The target is a chemotaxis signal transduction protein from Lachnospiraceae. Its binding site is a largely hydrophobic surface of strands, loops and a stretch of helix, edged with polar and charged residues.

Target sequence: MENGNSKELLCFAGKGVTYAVEFSEVIEICTHIKAEKIPCLPEYFCGICHYKGNIISIVAMDKSGAVPAKDTLGGQDKGGHDNVVIVVDSGQYQFGISIQGEPWISTVDGNKIEDIRESLVPDKWKEKAVYRTESEVICQLDLAKSSEALASQ

Starting binder, a helical miniprotein of 71 residues: GVEEAKQMVLEEMERIREELKNISDENVKKSTPFLLPMAQIVVKNATMPGDLMYVLRILKQQRKNLKKMRN

Modelled complex:
């Protein structure tokens, strides 16, 4: 008999934690989008891009997702690195999340949610649930609340 | 100058809000409103007209995109 509360999450790396969203929230994973930077914005606003005849906003969890992957050798930027952009639908908003590296799929037990004792997300972002697997702590984002907080600046 | 450029951006934001009333495409209706908070932050923080004119160009392009999607 199948476990009826198993769920798959689309995961991506954060600092010391894995972030995740539900597949129902994902519109597309794009590998060749570069955000066009807009001046005078906080770093978590990566900018904008053209997406299917429309302009959408691109955000990041933190500074590492907002800049191209950095080569640790001498701190030189190699240039030409494309971030992966996950285009999501939060219910009220559609936008892109720029991440470093590639996302992956994890399966979690929807009944085994950890207590949220301290925030695992940057300012403006909200957690929906936290899961612990053998190798990682997975923080599922509350995209509805997070996008409302980001949009209410 | 800076204040004139800020006013132009604010006016374009309002034109976008008006255009959205005529749009039925749910993707565009969800993506376009996120641009407005970004523009507002630039209006608040910018000290150079060029930064504001850059944002204005982006907003004008989006309004053109919206017009192509009118019913």
């Amino acid at each position: 008999m199948e476990n009826g509360n198993s769920k798959e999450l689309l995961c991506f790396a954060g600092k010391g934690v894995t972030y995740a969203v539900e597949f129902s929230e994902v519109i597309e994973i794009c590998t060749h989008i570069k955000a066009e930077k807009i001046p005078c914005l906080p770093e978590y606003f990566c900018g904008i891009c053209h997406y299917k005849g429309n302009i959408i906003s691109i955000v990041a969890m933190d500074k590492s997702g907002a800049v191209p992957a950095k080569d640790t050798l001498g701190g030189q930027d190699k240039g030409g690195h494309d971030n992966v952009v996950i285009v999501v639908d939060s219910g009220q908003y559609q936008f892109g999340i720029s991440i470093q590296g590639e996302p992956w799929i994890s399966t979690v037990d929807g009944n085994k949610i950890e207590d949220i004792r301290e925030s695992l997300v940057p300012d403006k972002w909200k957690e929906k649930a936290v899961y612990r697997t053998e190798s990682e702590v997975i923080c599922q984002l509350d995209l509805a609340k997070s996008s409302e907080a980001l949009a209410s600046q | 100058g800076v204040e004139e450029a800020k006013q132009m951006v604010l006016e374009e934001m309002e034109r976008i809000r008006e255009e959205l009333k005529n749009i039925s495409d749910e993707n565009v209706k969800k993506s376009t409103p996120f641009l407005l908070p970004m523009a507002q932050i630039v209006v608040k923080n910018a000290t150079m007209p060029g930064d504001l004119m850059y944002v204005l160009r982006i907003l004008k392009q989006q309004r053109k995109n919206l017009k192509k999607m009118r019913n």

The binder's second helix runs from target Q94 past F95 and F45 to L41, while its third helix lies against target E36, P39 and I55. All structures and binding effects here come from prediction, not experiment. Each design adds one mutation to the current lead, the best binder so far.

## Design 1: P33M

Binder P33, in the second helix, only grazes target Y93. Suppose P33M is introduced: what happens to binding?

It likely improves. Methionine rests against target Y93, probably covering more of the ring, and removing proline may also steady the helix. P33M is carried forward.

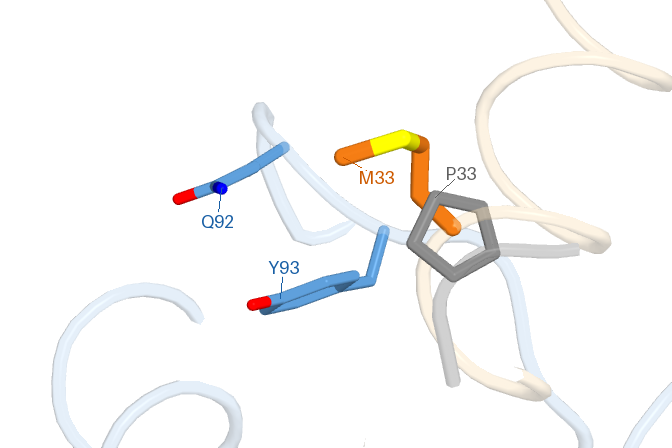
P33M beside target Q92 and Y93, with the old side chain gray, the new one orange and target residues blue. Throughout, dashed lines are the polar contacts of just the one model drawn; only those that persist from model to model count as bonds in the text.

## Design 2: M38L

Binder M38, in the second helix, sits against target L41 and F45. Does M38L improve, impair or maintain binding?

It likely maintains it. Leucine keeps only target F45, and neighboring binder residues lose contacts too, so this patch seems to tolerate looser packing. The current lead stands.

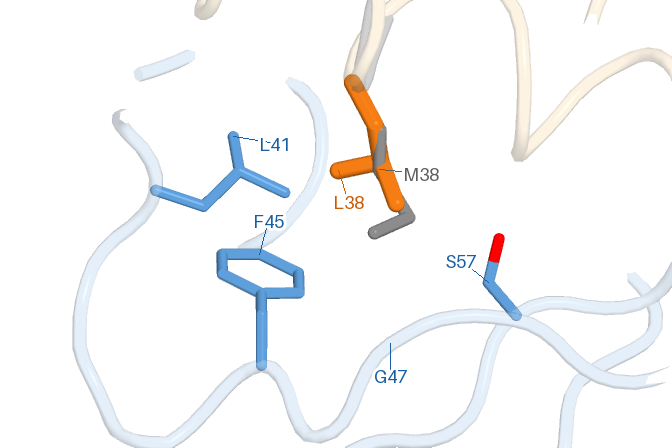
M38L near target L41, F45 and S57.

## Design 3: Y54K

In the third helix, binder Y54 hydrogen-bonds to target E36 and the K37 backbone, and touches target I38 and P39. Would Y54K beat the current lead?

Probably not; they are predicted to be even. Lysine keeps the backbone bond and forms a salt bridge with target E36, which may offset the lost ring contacts. Tyrosine stays.

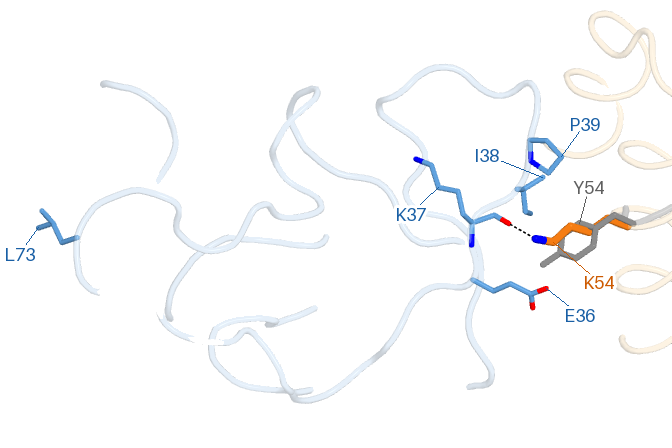
Y54K with target E36, K37, I38 and P39.

## Design 4: M33R

Binder M33 leans on target Y93. If we make M33R, do we lose affinity?

No, predicted affinity holds. Arginine's long stem seems to stand in for methionine against target Y93, while a new hydrogen bond to the target Q92 backbone brings no clear gain. Methionine stays.

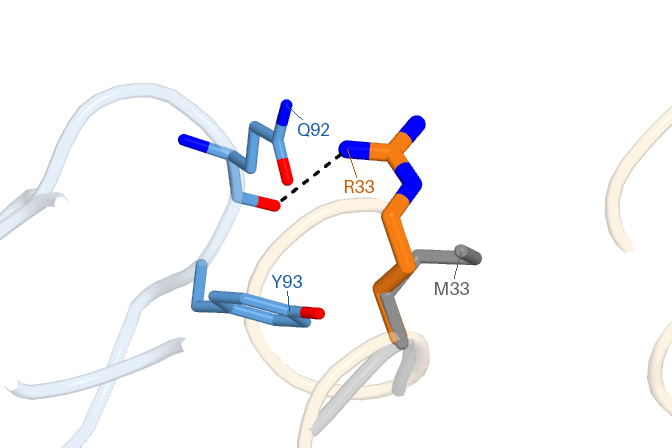
M33R beside target Q92 and Y93.

## Design 5: R57E

Binder R57, in the third helix, forms a salt bridge with target E36. What happens to binding if R57E reverses its charge?

Probably very little. Glutamate finds no lasting partner, suggesting that the bridge is worth little, as is common where water competes for the charges. The mutation is set aside.

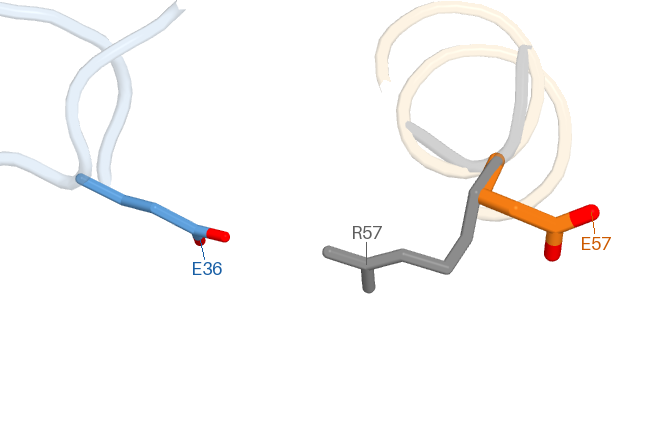
R57E near target E36.

## Design 6: P37D

Binder P37, in the second helix, touches target A151. Would you expect P37D to improve, impair or maintain binding?

It likely improves it. Aspartate keeps target A151 and also meets target Y93, forming a hydrogen bond. Nearby contacts shift, with binder F34 trading target S147 for V59 and binder K44 reaching target Q153. The new bond, the removal of a helical proline or both may explain the gain. P37D joins P33M in the current lead.

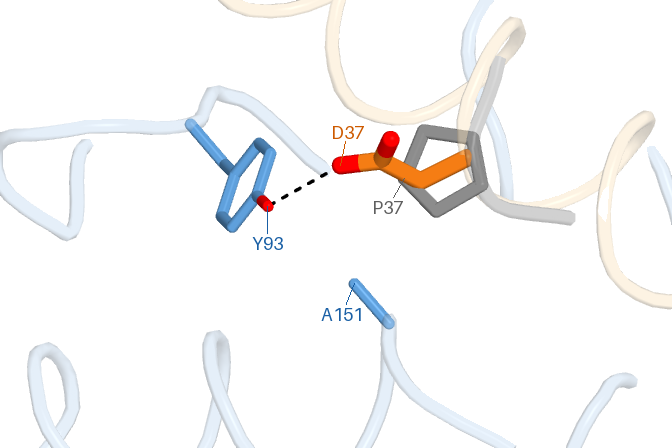
P37D with target Y93 and A151.

## Design 7: M38L with D37 present

Binder M38 now contacts target I38, L41, F45 and I48. Built on this background, would M38L outdo the current lead?

Probably not; the prediction is a tie. Leucine holds target L41 and F45 but gives up both isoleucines, so partial hydrophobic coverage appears sufficient. Methionine remains.

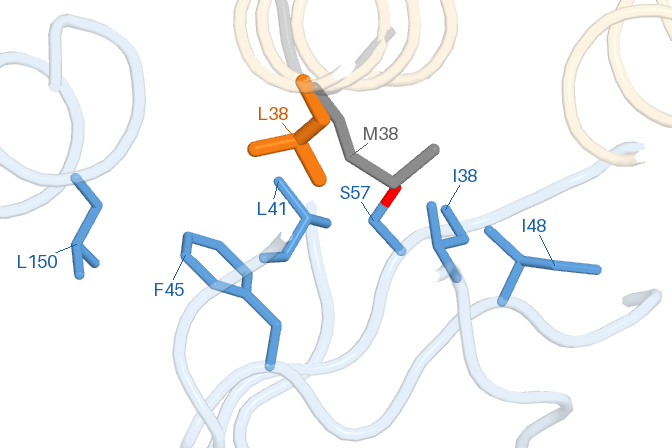
M38L among target I38, L41, F45 and I48.

## Design 8: Y54K with D37 present

Binder Y54 hydrogen-bonds to target E36 and lies against target I38 and P39. Does Y54K cost affinity here?

No, affinity is expected to hold. Lysine again pairs with target E36 and bonds to the target K37 backbone, plausibly an even exchange for the aromatic packing. The current lead is unchanged.

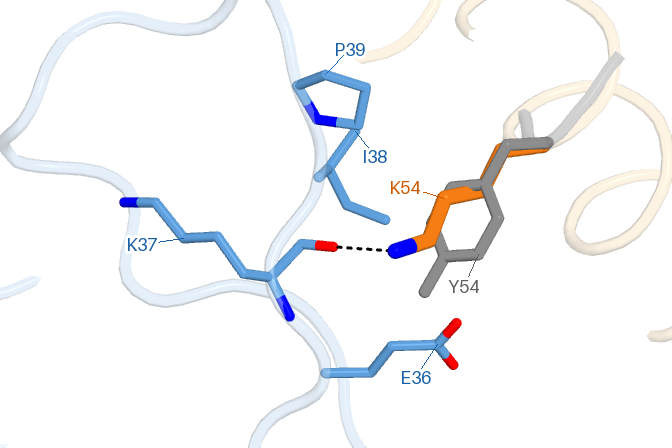
Y54K beside target E36, K37, I38 and P39.

## Design 9: A46T

Binder A46, in a loop, just brushes target C40. Suppose we introduce A46T: how does binding respond?

It probably changes little. Threonine makes no steady target contact, and contacts elsewhere come and go. The position seems too peripheral to matter much, and alanine stays.

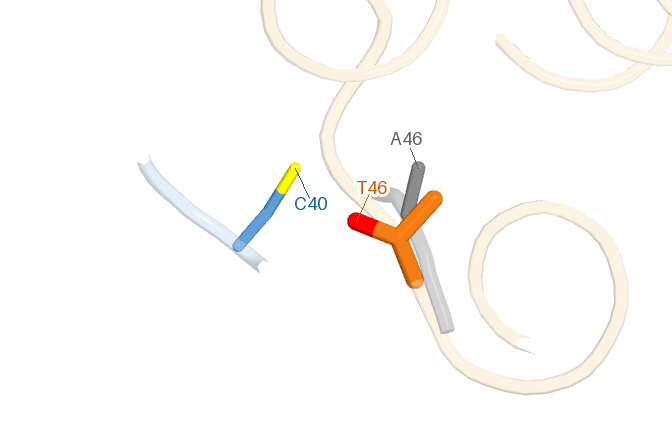
A46T near target C40.

## Design 10: Q61M

Binder Q61, in the third helix, rests on target I55. Does Q61M help, hurt or preserve binding?

It likely preserves it. Methionine only skims target H50 and I55, so it probably buries too little surface to profit from being hydrophobic. Glutamine is retained.

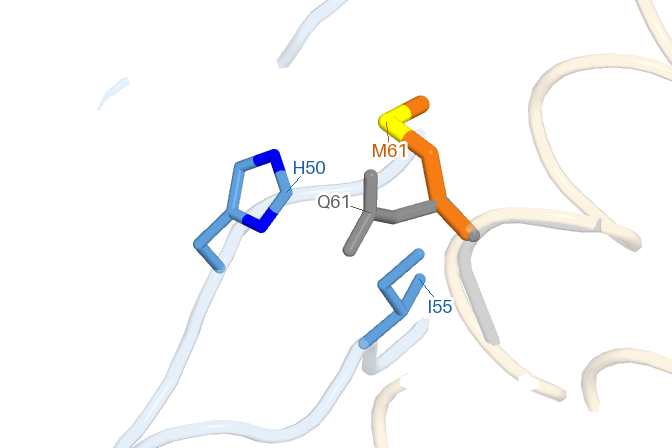
Q61M with target H50 and I55.

## Design 11: I58M

Binder I58, also in the third helix, contacts target I55. Is an I58M variant predicted to bind better than the current lead?

No, they are expected to be about level. Methionine reaches target I48 as well as I55, but binder R57 loses its salt bridge to target E36. Both changes may be minor, and isoleucine stays.

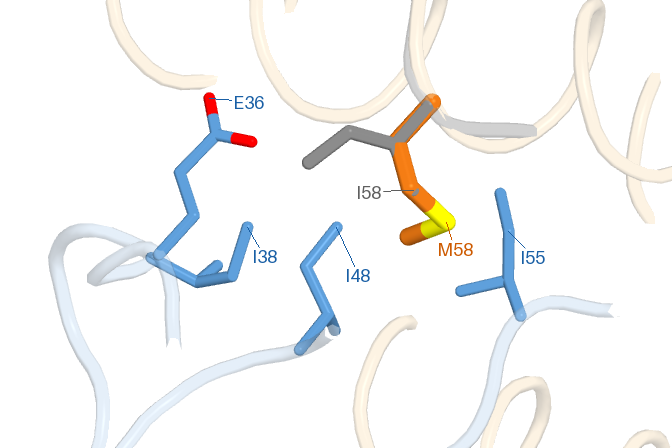
I58M near target E36, I48 and I55.

## Design 12: M33R with D37 present

Binder M33 still lies against target Y93. If we make M33R now, does affinity fall?

No, computed affinity is about the same. Arginine touches target Q92 and Y93 and bonds to the Q92 backbone, perhaps only repaying the cost of ordering a flexible, charged side chain. Methionine is kept.

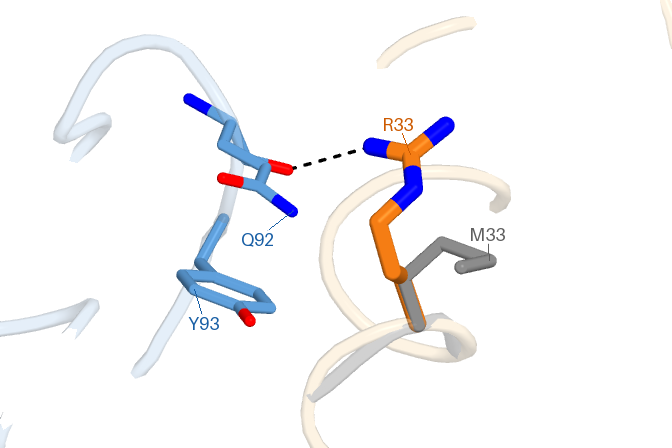
M33R with target Q92 and Y93.

## Design 13: F34W

Binder F34, in the second helix, nestles among target F45, S57, V59, Y93, F95 and A151. What would F34W do to binding?

It would probably weaken it greatly. Tryptophan keeps most of those partners and reaches target S147 and L150. However, binder K30 loses its backbone hydrogen bond with target Q94, and binder M38 leaves target I38 and I48. The larger ring may wedge the helix out of place. Phenylalanine stays.

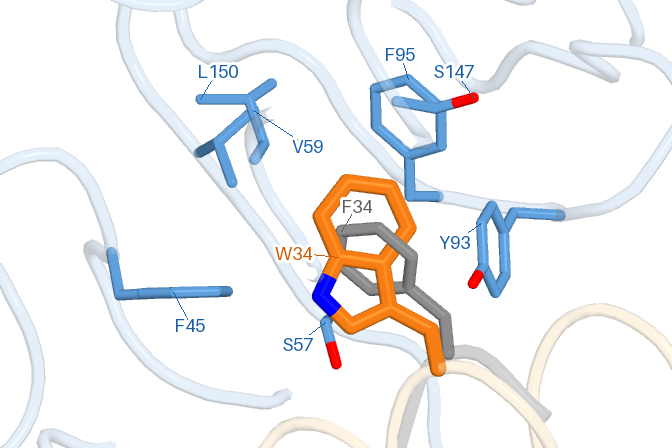
F34W among target F45, V59, Y93, F95 and L150.

## Design 14: F34N

Binder F34 occupies that same pocket, lined by target F45, V59, Y93 and F95. Does F34N improve, impair or maintain binding?

It likely impairs it severely. Asparagine touches only target Y93, binder M33 slips off that ring, and binder K30 and N45 lose hydrogen bonds to the target backbone. A small polar side chain presumably leaves the hydrophobic pocket unfilled. The mutation is dropped.

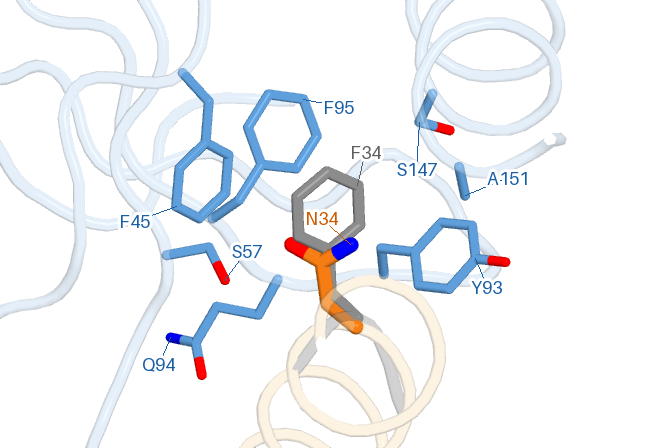
F34N among target F45, S57, Y93 and F95.

## Design 15: K44N

Binder K44, late in the second helix, touches target Q153. Assuming K44N is built, does it beat the current lead?

Probably not; the two are modelled as about equal. Asparagine has no persistent target contact, suggesting that this touch at the end of the target chain is dispensable. Lysine remains.

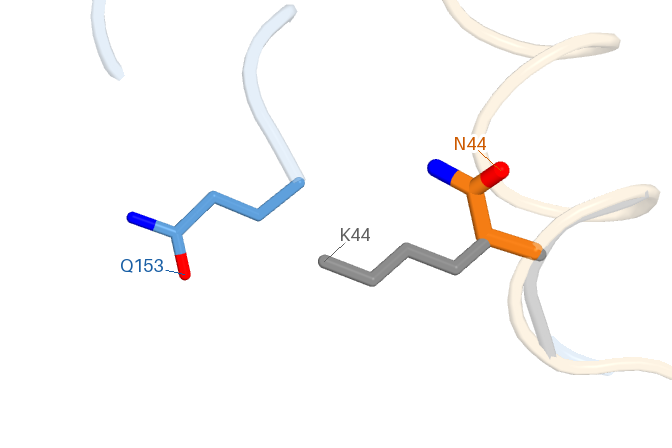
K44N near target Q153.

## Design 16: M38Y

Binder M38 lies against target I38, L41, F45 and I48. Do we give up affinity with M38Y?

No, predicted affinity is kept. Tyrosine retains target L41 and F45 and hydrogen-bonds to target Y44 and the L150 backbone. Those bonds may balance the losses, which include the contacts of binder F34 with target F45 and V59. The current lead stands.

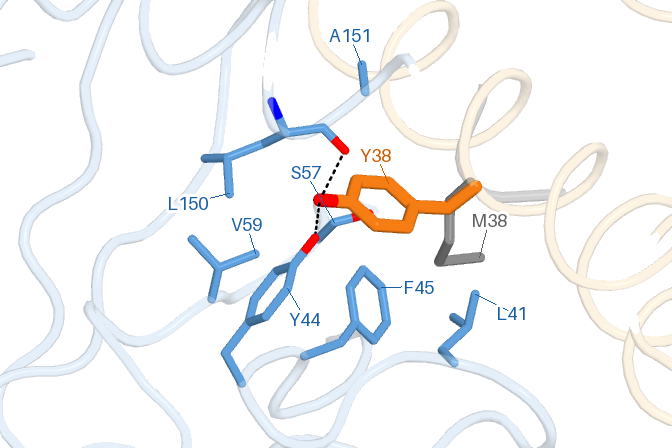
M38Y with target L41, Y44, F45 and L150.

## Design 17: D51M

Binder D51, early in the third helix, sits against target P39 and C40. Suppose D51M is made: what becomes of binding?

It probably weakens. Methionine touches the same residues, but binder N45 loses its hydrogen bond to the target C40 backbone. The longer side chain may disturb the local fit. Aspartate stays.

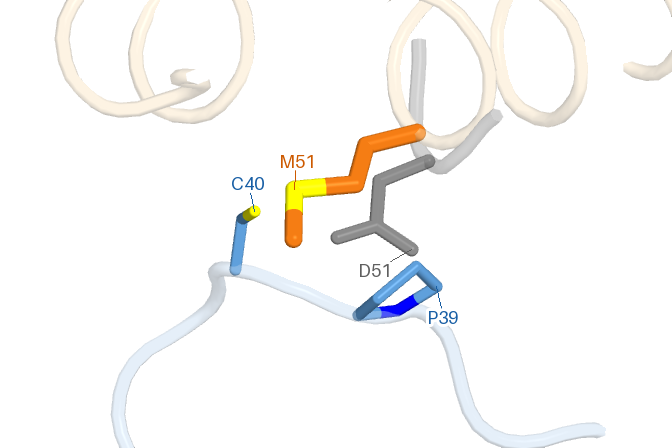
D51M beside target P39 and C40.

## What the target wants

The best design overall carries P33M and P37D. It is predicted to bind far better than the starting binder, with a confidently modelled interface.

Final sequence: GVEEAKQMVLEEMERIREELKNISDENVKKSTMFLLDMAQIVVKNATMPGDLMYVLRILKQQRKNLKKMRN

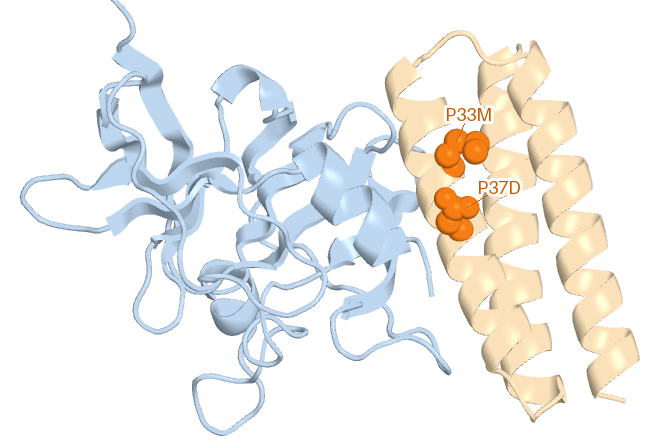
The final complex, with the target pale blue, the binder pale orange and the side chains from P33M and P37D as orange spheres.

The predictions favor a second helix anchored by phenylalanine at binder position 34, in the pocket around target F45, V59, Y93 and F95. Beside it, they prefer side chains that engage target Y93 over proline: methionine or arginine at binder position 33, and a hydrogen-bonding aspartate at 37. Binder position 38 accepts methionine, leucine or tyrosine, each offering nonpolar surface to target F45.

On the binder's third helix, the predictions favor aspartate over methionine at 51. They accept tyrosine or lysine at 54, facing target E36, and isoleucine or methionine at 58, against target I55. The mutations tried at binder positions 44, 46, 57 and 61 make little predicted difference.

Above all, the predictions argue against a bulkier ring or a small polar residue at binder position 34, and against assuming that an added contact means tighter binding.